Scientist: The target is an Ig domain-containing protein from Streptomyces, possibly just one domain of it.

Target sequence: QQARFRGLKTNWHLSAVEPGKRWSLQELDADGKPVGAPQAVVAPTPELDAGPLPAAAKGALYEATVKTNTTATTRYAVTSGTLPAGLVLNADTGGIVGTPVRTGAAPFTVTAYQSSGQPTARRDYVIEVGGH

Starting antibody Fv: VH: EVKLVESGEGLVKPGGSLKLSCAASGFTFSEYSMSWVRQTPEKRLDWVAYILDSGSKTYYADTVKGRFTISRDNARNTLYLQMSSLKSEDTAMYYCTRRGYYLPGGALDVWGTGTTVTVSS VL: DIVMTQSQKFMSTSVGDRVSVTCKASQNINNHLAWYQQKSGQSPKVVIYSASNRYSGVPDRFTGSGSGTDFTLTISNVQSEDLAEYFCHQNDLLPWTFGGGTKLEIK

The two are predicted to dock like this:
Amino acid sequence: QQARFRGLKTNWHLSAVEPGKRWSLQELDADGKPVGAPQAVVAPTPELDAGPLPAAAKGALYEATVKTNTTATTRYAVTSGTLPAGLVLNADTGGIVGTPVRTGAAPFTVTAYQSSGQPTARRDYVIEVGGH
Amino acid sequence: EVKLVESGEGLVKPGGSLKLSCAASGFTFSEYSMSWVRQTPEKRLDWVAYILDSGSKTYYADTVKGRFTISRDNARNTLYLQMSSLKSEDTAMYYCTRRGYYLPGGALDVWGTGTTVTVSS
Amino acid sequence: DIVMTQSQKFMSTSVGDRVSVTCKASQNINNHLAWYQQKSGQSPKVVIYSASNRYSGVPDRFTGSGSGTDFTLTISNVQSEDLAEYFCHQNDLLPWTFGGGTKLEIK
Repeated sequence: QQARFRGLKTNWHLSAVEPGKRWSLQELDADGKPVGAPQAVVAPTPELDAGPLPAAAKGALYEATVKTNTTATTRYAVTSGTLPAGLVLNADTGGIVGTPVRTGAAPFTVTAYQSSGQPTARRDYVIEVGGH
Repeated sequence: EVKLVESGEGLVKPGGSLKLSCAASGFTFSEYSMSWVRQTPEKRLDWVAYILDSGSKTYYADTVKGRFTISRDNARNTLYLQMSSLKSEDTAMYYCTRRGYYLPGGALDVWGTGTTVTVSS
Repeated sequence: DIVMTQSQKFMSTSVGDRVSVTCKASQNINNHLAWYQQKSGQSPKVVIYSASNRYSGVPDRFTGSGSGTDFTLTISNVQSEDLAEYFCHQNDLLPWTFGGGTKLEIK
């Protein structure tokens, strides 16, 4: 796929194009002629951060965030398993906050959605809750 | 068709090693966390190991911790279980299992065909 | 560890009957309970997840109920193909644990 644009600098947001597709970006001058070589870019495929979440401690305030690599995400949800008791997911931000009340390691799944309501990414996590 | 097929069965002596493989097909393997579950000759089901979809974390039953290693190759759609320091109580049918997502209370929604490990003198 | 107890090891029934298989957890696991069916010579297959939800393709004569610590799998209008061993499984906390199984025999 190819996109052509006019201008010297661009704050182009690749999230506005079809994600995961390879693009050739060709800058044009005022007369519509190519300026320089086309630049190859790939719009990112929506993904949730794969890094492990920090461990928690029973009775201590916990904060972590799950986020996608795109600004198109409008909502996050736990769609399998459950968060440790005492923690909640902020559906708008992906923030996980609270004070866990039980030790243990419970697997769960987060799904990210875009404005159409379509799920775009999901990832499995575990938050390990230890004692003090 | 969603399928999991284990291989690597063997008869080994105590203290020996064996590597199990599980070939996945019919679904996007990298999107699912995976587990090994074994069934003893007495038909008891024991969870063995769990690995996140990304491969970033692994978890083990206490009875195998330090002796077994779960790993995955998402490019090859394959789950592995490296077993060492095997004991007679490790004798079982080993199942590769998939943790379903969109199942709020959770479940292992796909089980492989199983592969037999026998540990005896 | 969470202990899962299926107090009946064997149950005998007839085609057309209603049978209930019970499972008790040693602590509250909310609805994080699955039921698996294993026919002779086959690997287990999930029939119920989230304590009460039928997995895709499972006949509606299979019903799961309960929450917390006491769970039941009910098979109405038992068919000959329901001859199997049934296991409950808690997936609330690692280590995941299974009940000891209940073998259903058809007269």

Colleague: Structures and outcomes alike come from computer prediction, with nothing measured in a lab.

Scientist: The first round pairs H:R99M in CDR-H3 with L:D92E in CDR-L3. H: and L: mark the heavy and light chains, each numbered sequentially; unprefixed residues are the target's. What happens?

Colleague: The pair comes out far behind in the prediction, with no reliable placement on the target. H:R99 forms a salt bridge with D124, hydrogen-bonds to S80 and T109, and touches P107 and F108. Methionine cannot supply that polar network. Glutamate keeps the charge that L:D92 offers R102, so I suspect the arginine's loss, though the two changes aren't separated.

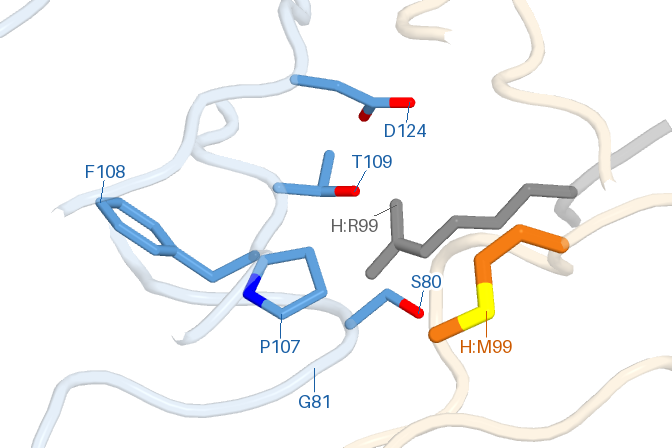
H:R99M near target S80, T109 and D124, with the old side chain gray, the new one orange and target residues blue. Throughout, dashed lines are the polar contacts of just the one model drawn; the text counts only contacts that most of the models share.

Scientist: What about L:L94V, in CDR-L3?

Colleague: It is expected to be a much weaker binder, and its position is uncertain. L:L94 makes a backbone-to-backbone hydrogen bond with A105 and rests against P107, both on a target strand. Valine is also hydrophobic, but its shorter, beta-branched shape may fit that surface poorly.

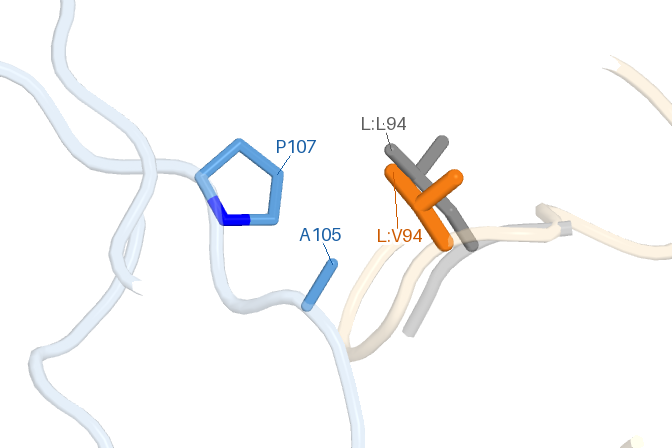
L:L94V beside target A105 and P107.

Scientist: Next come H:S33N in CDR-H1 and H:Y102L in CDR-H3.

Colleague: Together they are predicted to impair binding severely, leaving no dependable arrangement to inspect. H:S33 hydrogen-bonds to D124 through both backbone and side chain, where asparagine could be too bulky. H:Y102 lies against T79, T111 and R122 and hydrogen-bonds to R122, which leucine's side chain cannot do. Either change could be responsible.

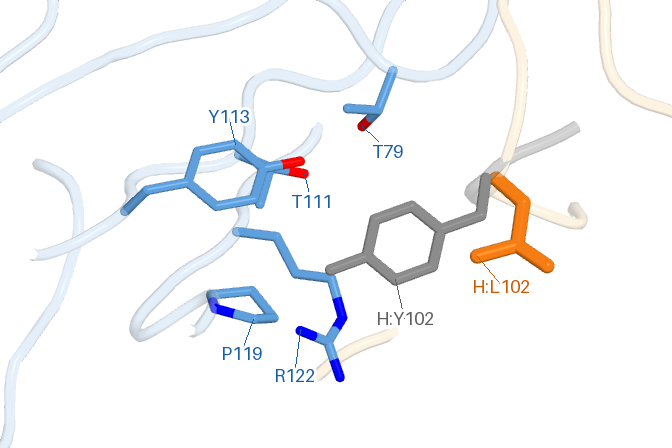
H:Y102L near target T79, T111 and R122, with the variant laid onto the earlier design's pose.

Scientist: And H:L103A, also in CDR-H3?

Colleague: The prediction is essentially level, so the starting design remains the incumbent, our best so far. H:L103 contacts S80 through its backbone. Alanine makes no lasting contact, but the H:G106 backbone picks up a hydrogen bond to S80. A few other contacts shift, and the leucine side chain appears dispensable.

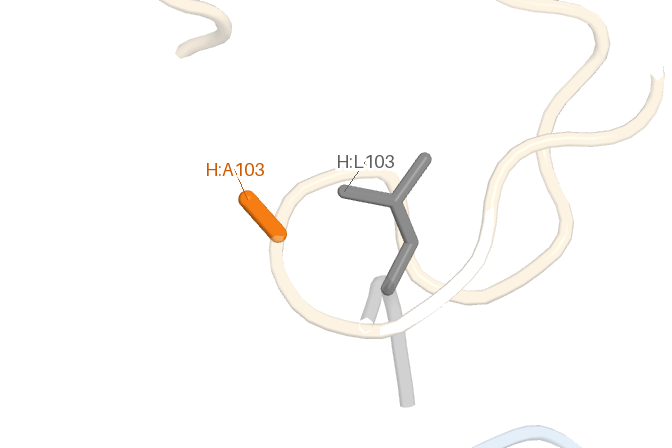
H:L103A, with the old binder laid onto the new pose and no target residue close enough to draw.

Scientist: How does H:Y101H in CDR-H3 fare with L:N30G in CDR-L1?

Colleague: The modelled interface improves, and this becomes the incumbent. H:Y101 lies against T109 and R122 and hydrogen-bonds to R122. Histidine, a smaller ring with polar nitrogens, keeps both interactions with R122. Neither L:N30 nor its replacement consistently touches the target, although glycine could give the loop more freedom. The contacts don't explain the gain or show which substitution earns it.

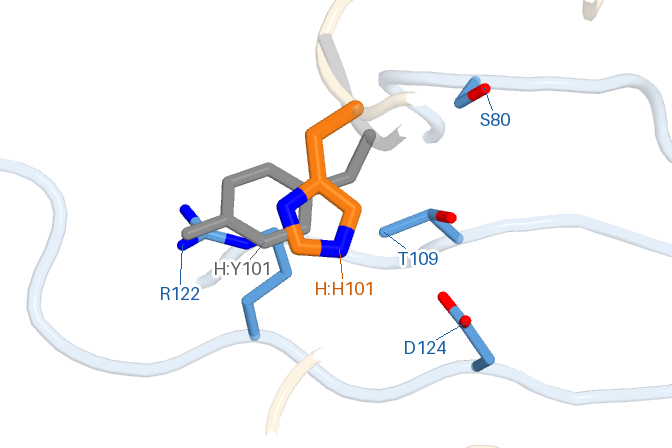
H:Y101H near target T109 and R122.

Scientist: Staying in CDR-L1, what does L:H32N do?

Colleague: It comes out ahead in the prediction and is carried forward. L:H32 both presses against and hydrogen-bonds to T82, in a target loop. Asparagine keeps just the hydrogen bond. Perhaps a compact amide meets the threonine more comfortably than a ring does, but no added contact accounts for the result.

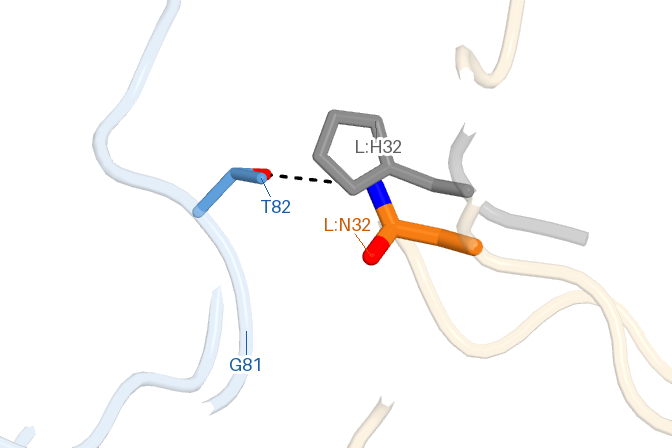
L:H32N beside target G81 and T82.

Scientist: Back in CDR-L3, the next round is L:L94A.

Colleague: That falls far behind the incumbent in the prediction, with no trustworthy binding geometry. Here L:L94 covers both A105 and P107. Alanine could in principle keep the backbone bond to A105, so this result and the valine one suggest that leucine's nonpolar reach helps hold the loop against the strand.

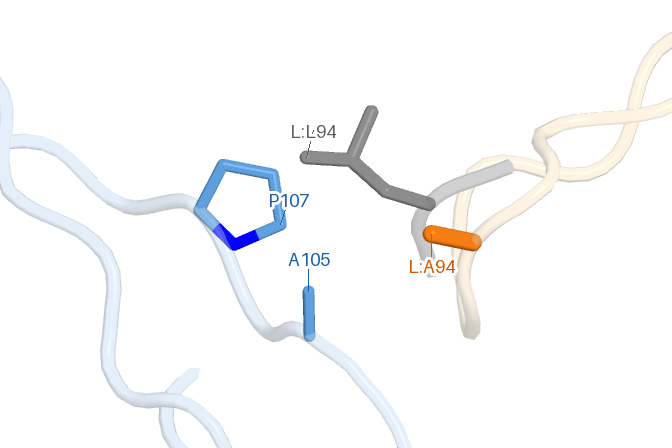
L:L94A beside target A105 and P107.

Scientist: And its neighbour, with L:L93P?

Colleague: A far weaker binder is expected, and the complex is poorly defined. L:L93 sits against R102, G104 and A106. Proline shortens that reach and constrains the backbone, which might also disturb the adjacent bond between L:L94 and A105.

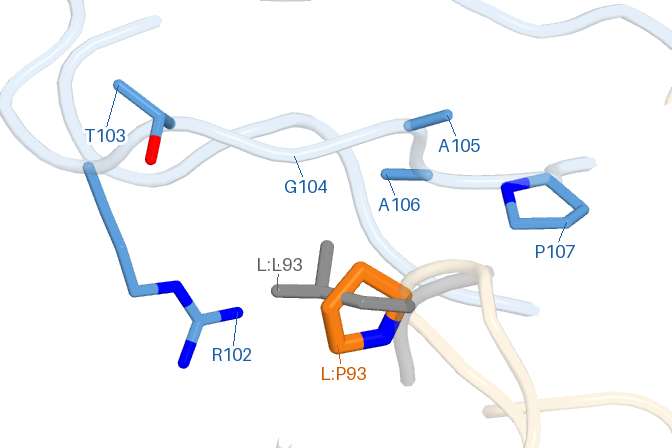
L:L93P near target R102, G104 and A106, with the variant laid onto the earlier design's pose.

Scientist: Over in CDR-H2, what comes of H:L52S?

Colleague: The modelled interface deteriorates sharply. H:L52 nestles against D124 and Y125 on a target strand, whereas serine only grazes D124. Backbone hydrogen bonds appear elsewhere, to T79, G81 and D124, while one to S80 goes. They apparently cannot replace leucine's hydrophobic bulk.

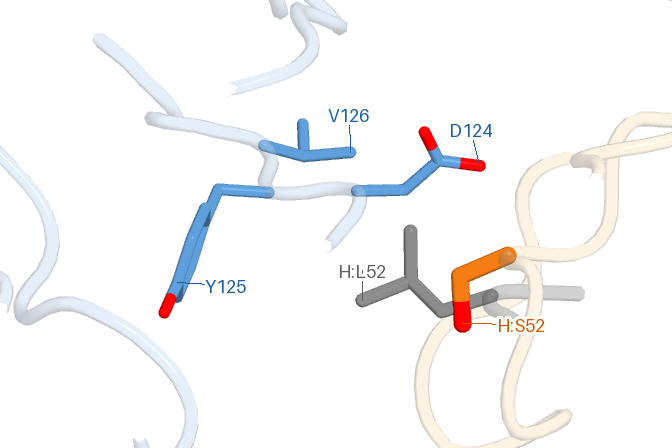
H:L52S near target D124, Y125 and V126.

Scientist: What about L:D92L in CDR-L3?

Colleague: It is predicted to improve binding and becomes the incumbent. The salt bridge from L:D92 to R102 disappears, and leucine settles against T82 instead. Charge pairs can contribute little once the cost of shedding water is paid, so a nonpolar contact with threonine may be worth more here.

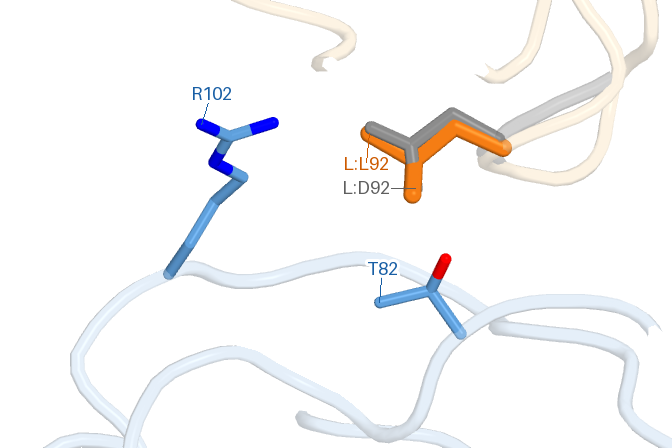
L:D92L with target T82 and R102.

Scientist: Then H:R99H, in CDR-H3?

Colleague: The prediction puts it far behind. The salt bridge to D124 and hydrogen bonds to S80 and T109 all vanish, and histidine finds no stable partner. Neighbouring backbone groups gain bonds to T79 and S80, but L:L92 loses T82 and H:S56 loses A50. Histidine is shorter and mostly uncharged, so the site seems to need arginine's reach and charge, consistent with the methionine round.

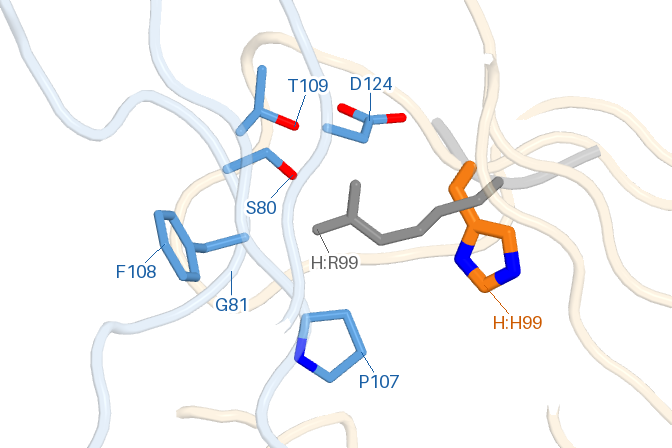
H:R99H near target S80, T109 and D124.

Scientist: How about H:D53H in CDR-H2 together with L:N28E in CDR-L1?

Colleague: Predicted binding is badly impaired. H:D53 forms a salt bridge with R123, though it also sits near the like-charged D124. Histidine removes that repulsion and keeps the hydrogen bond to the D124 backbone, but gives up the bridge. Nearby, H:L52 loses Y125, H:S54 loses R123 and H:S56 loses A50. L:E28 retains the backbone bond that L:N28 makes to R102. That points toward the heavy-chain substitution, without isolating it.

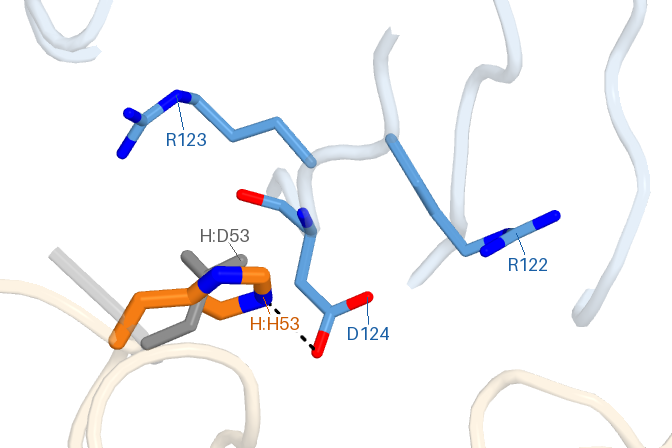
H:D53H near target R122, R123 and D124.

Scientist: And L:N28W by itself?

Colleague: The modelled interface deteriorates greatly, and the antibody adopts a different pose. The backbone bond to R102 is gone, with tryptophan lying against E128 and G130 instead. The large ring may favor another surface or fit the original arrangement poorly; its new contacts bring no net benefit.

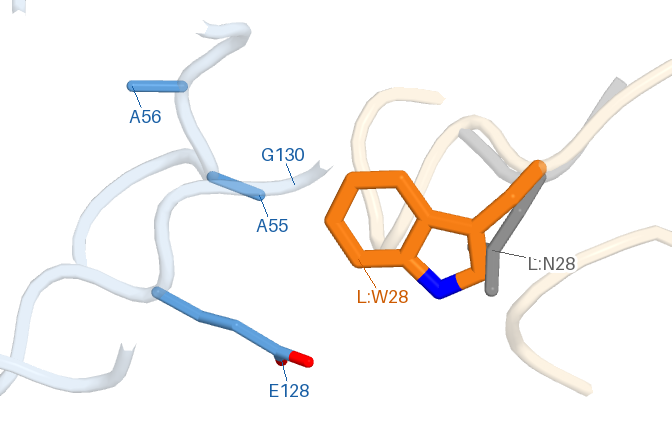
L:N28W near target E128 and G130, with the old binder laid onto the new pose.

Scientist: What happens with L:L93F and L:L94S together in CDR-L3?

Colleague: This variant is expected to bind far more weakly, and no convincing placement emerges. In the incumbent, the two leucines cover the strand from G104 to P107. Phenylalanine might crowd G104 and A106, while serine offers little nonpolar surface to A105 and P107. Given the valine and alanine results, serine could be enough to explain it, so phenylalanine's own effect is unknown.

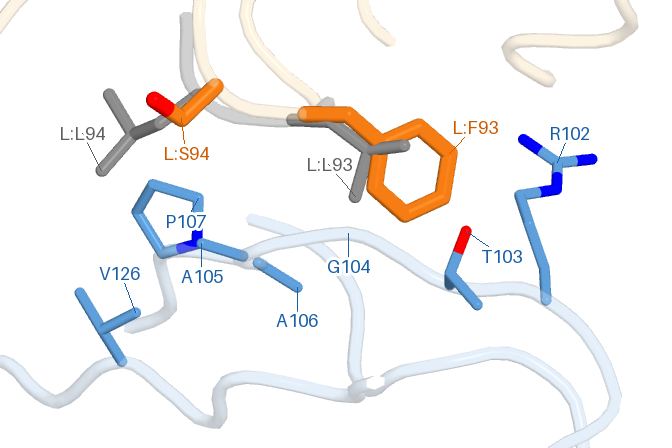
L:L93F and L:L94S along target G104 to P107, with the variant laid onto the earlier design's pose.

Scientist: Which design is best overall?

Colleague: The one carrying H:Y101H, L:N30G, L:H32N and L:D92L. It comes out far ahead of the start in the prediction, with a confidently modelled interface.

Its sequence: VH: EVKLVESGEGLVKPGGSLKLSCAASGFTFSEYSMSWVRQTPEKRLDWVAYILDSGSKTYYADTVKGRFTISRDNARNTLYLQMSSLKSEDTAMYYCTRRGHYLPGGALDVWGTGTTVTVSS VL: DIVMTQSQKFMSTSVGDRVSVTCKASQNIGNNLAWYQQKSGQSPKVVIYSASNRYSGVPDRFTGSGSGTDFTLTISNVQSEDLAEYFCHQNLLLPWTFGGGTKLEIK

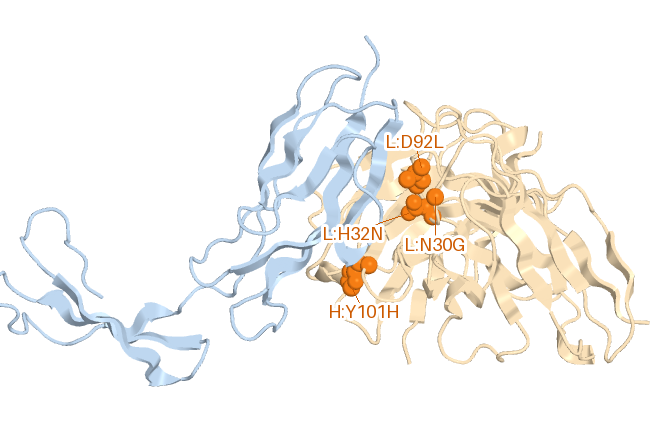
The whole final complex, with the target pale blue, the binder pale orange and side chains that differ from the start as orange spheres.

Scientist: So what does this target want from a binder?

Colleague: The predictions favor a polar anchor with nonpolar support. H:R99 supplies a long, positive side chain for D124, S80 and T109, and H:L52 supplies hydrophobic bulk against D124 and Y125. The G104 to P107 strand suits leucines at L:93 and L:94, with the aromatic H:Y50 and L:W96 also meeting P107. At T82, a small amide at L:32 and a leucine at L:92 are preferred.

A small hydroxyl at H:33 and an acid at H:53 look worth keeping, while histidine at H:101 and glycine at L:30 look worth adopting, though all were changed only in pairs. H:K57 pairs with E128 but is untested, and H:103 tolerates alanine.

The predictions argue against shrinking H:L52 or L:L94, replacing H:R99, or putting proline at L:93 or tryptophan at L:28. Salt bridges need judging individually: the one to R102 can be traded away, whereas the one to D124 appears central.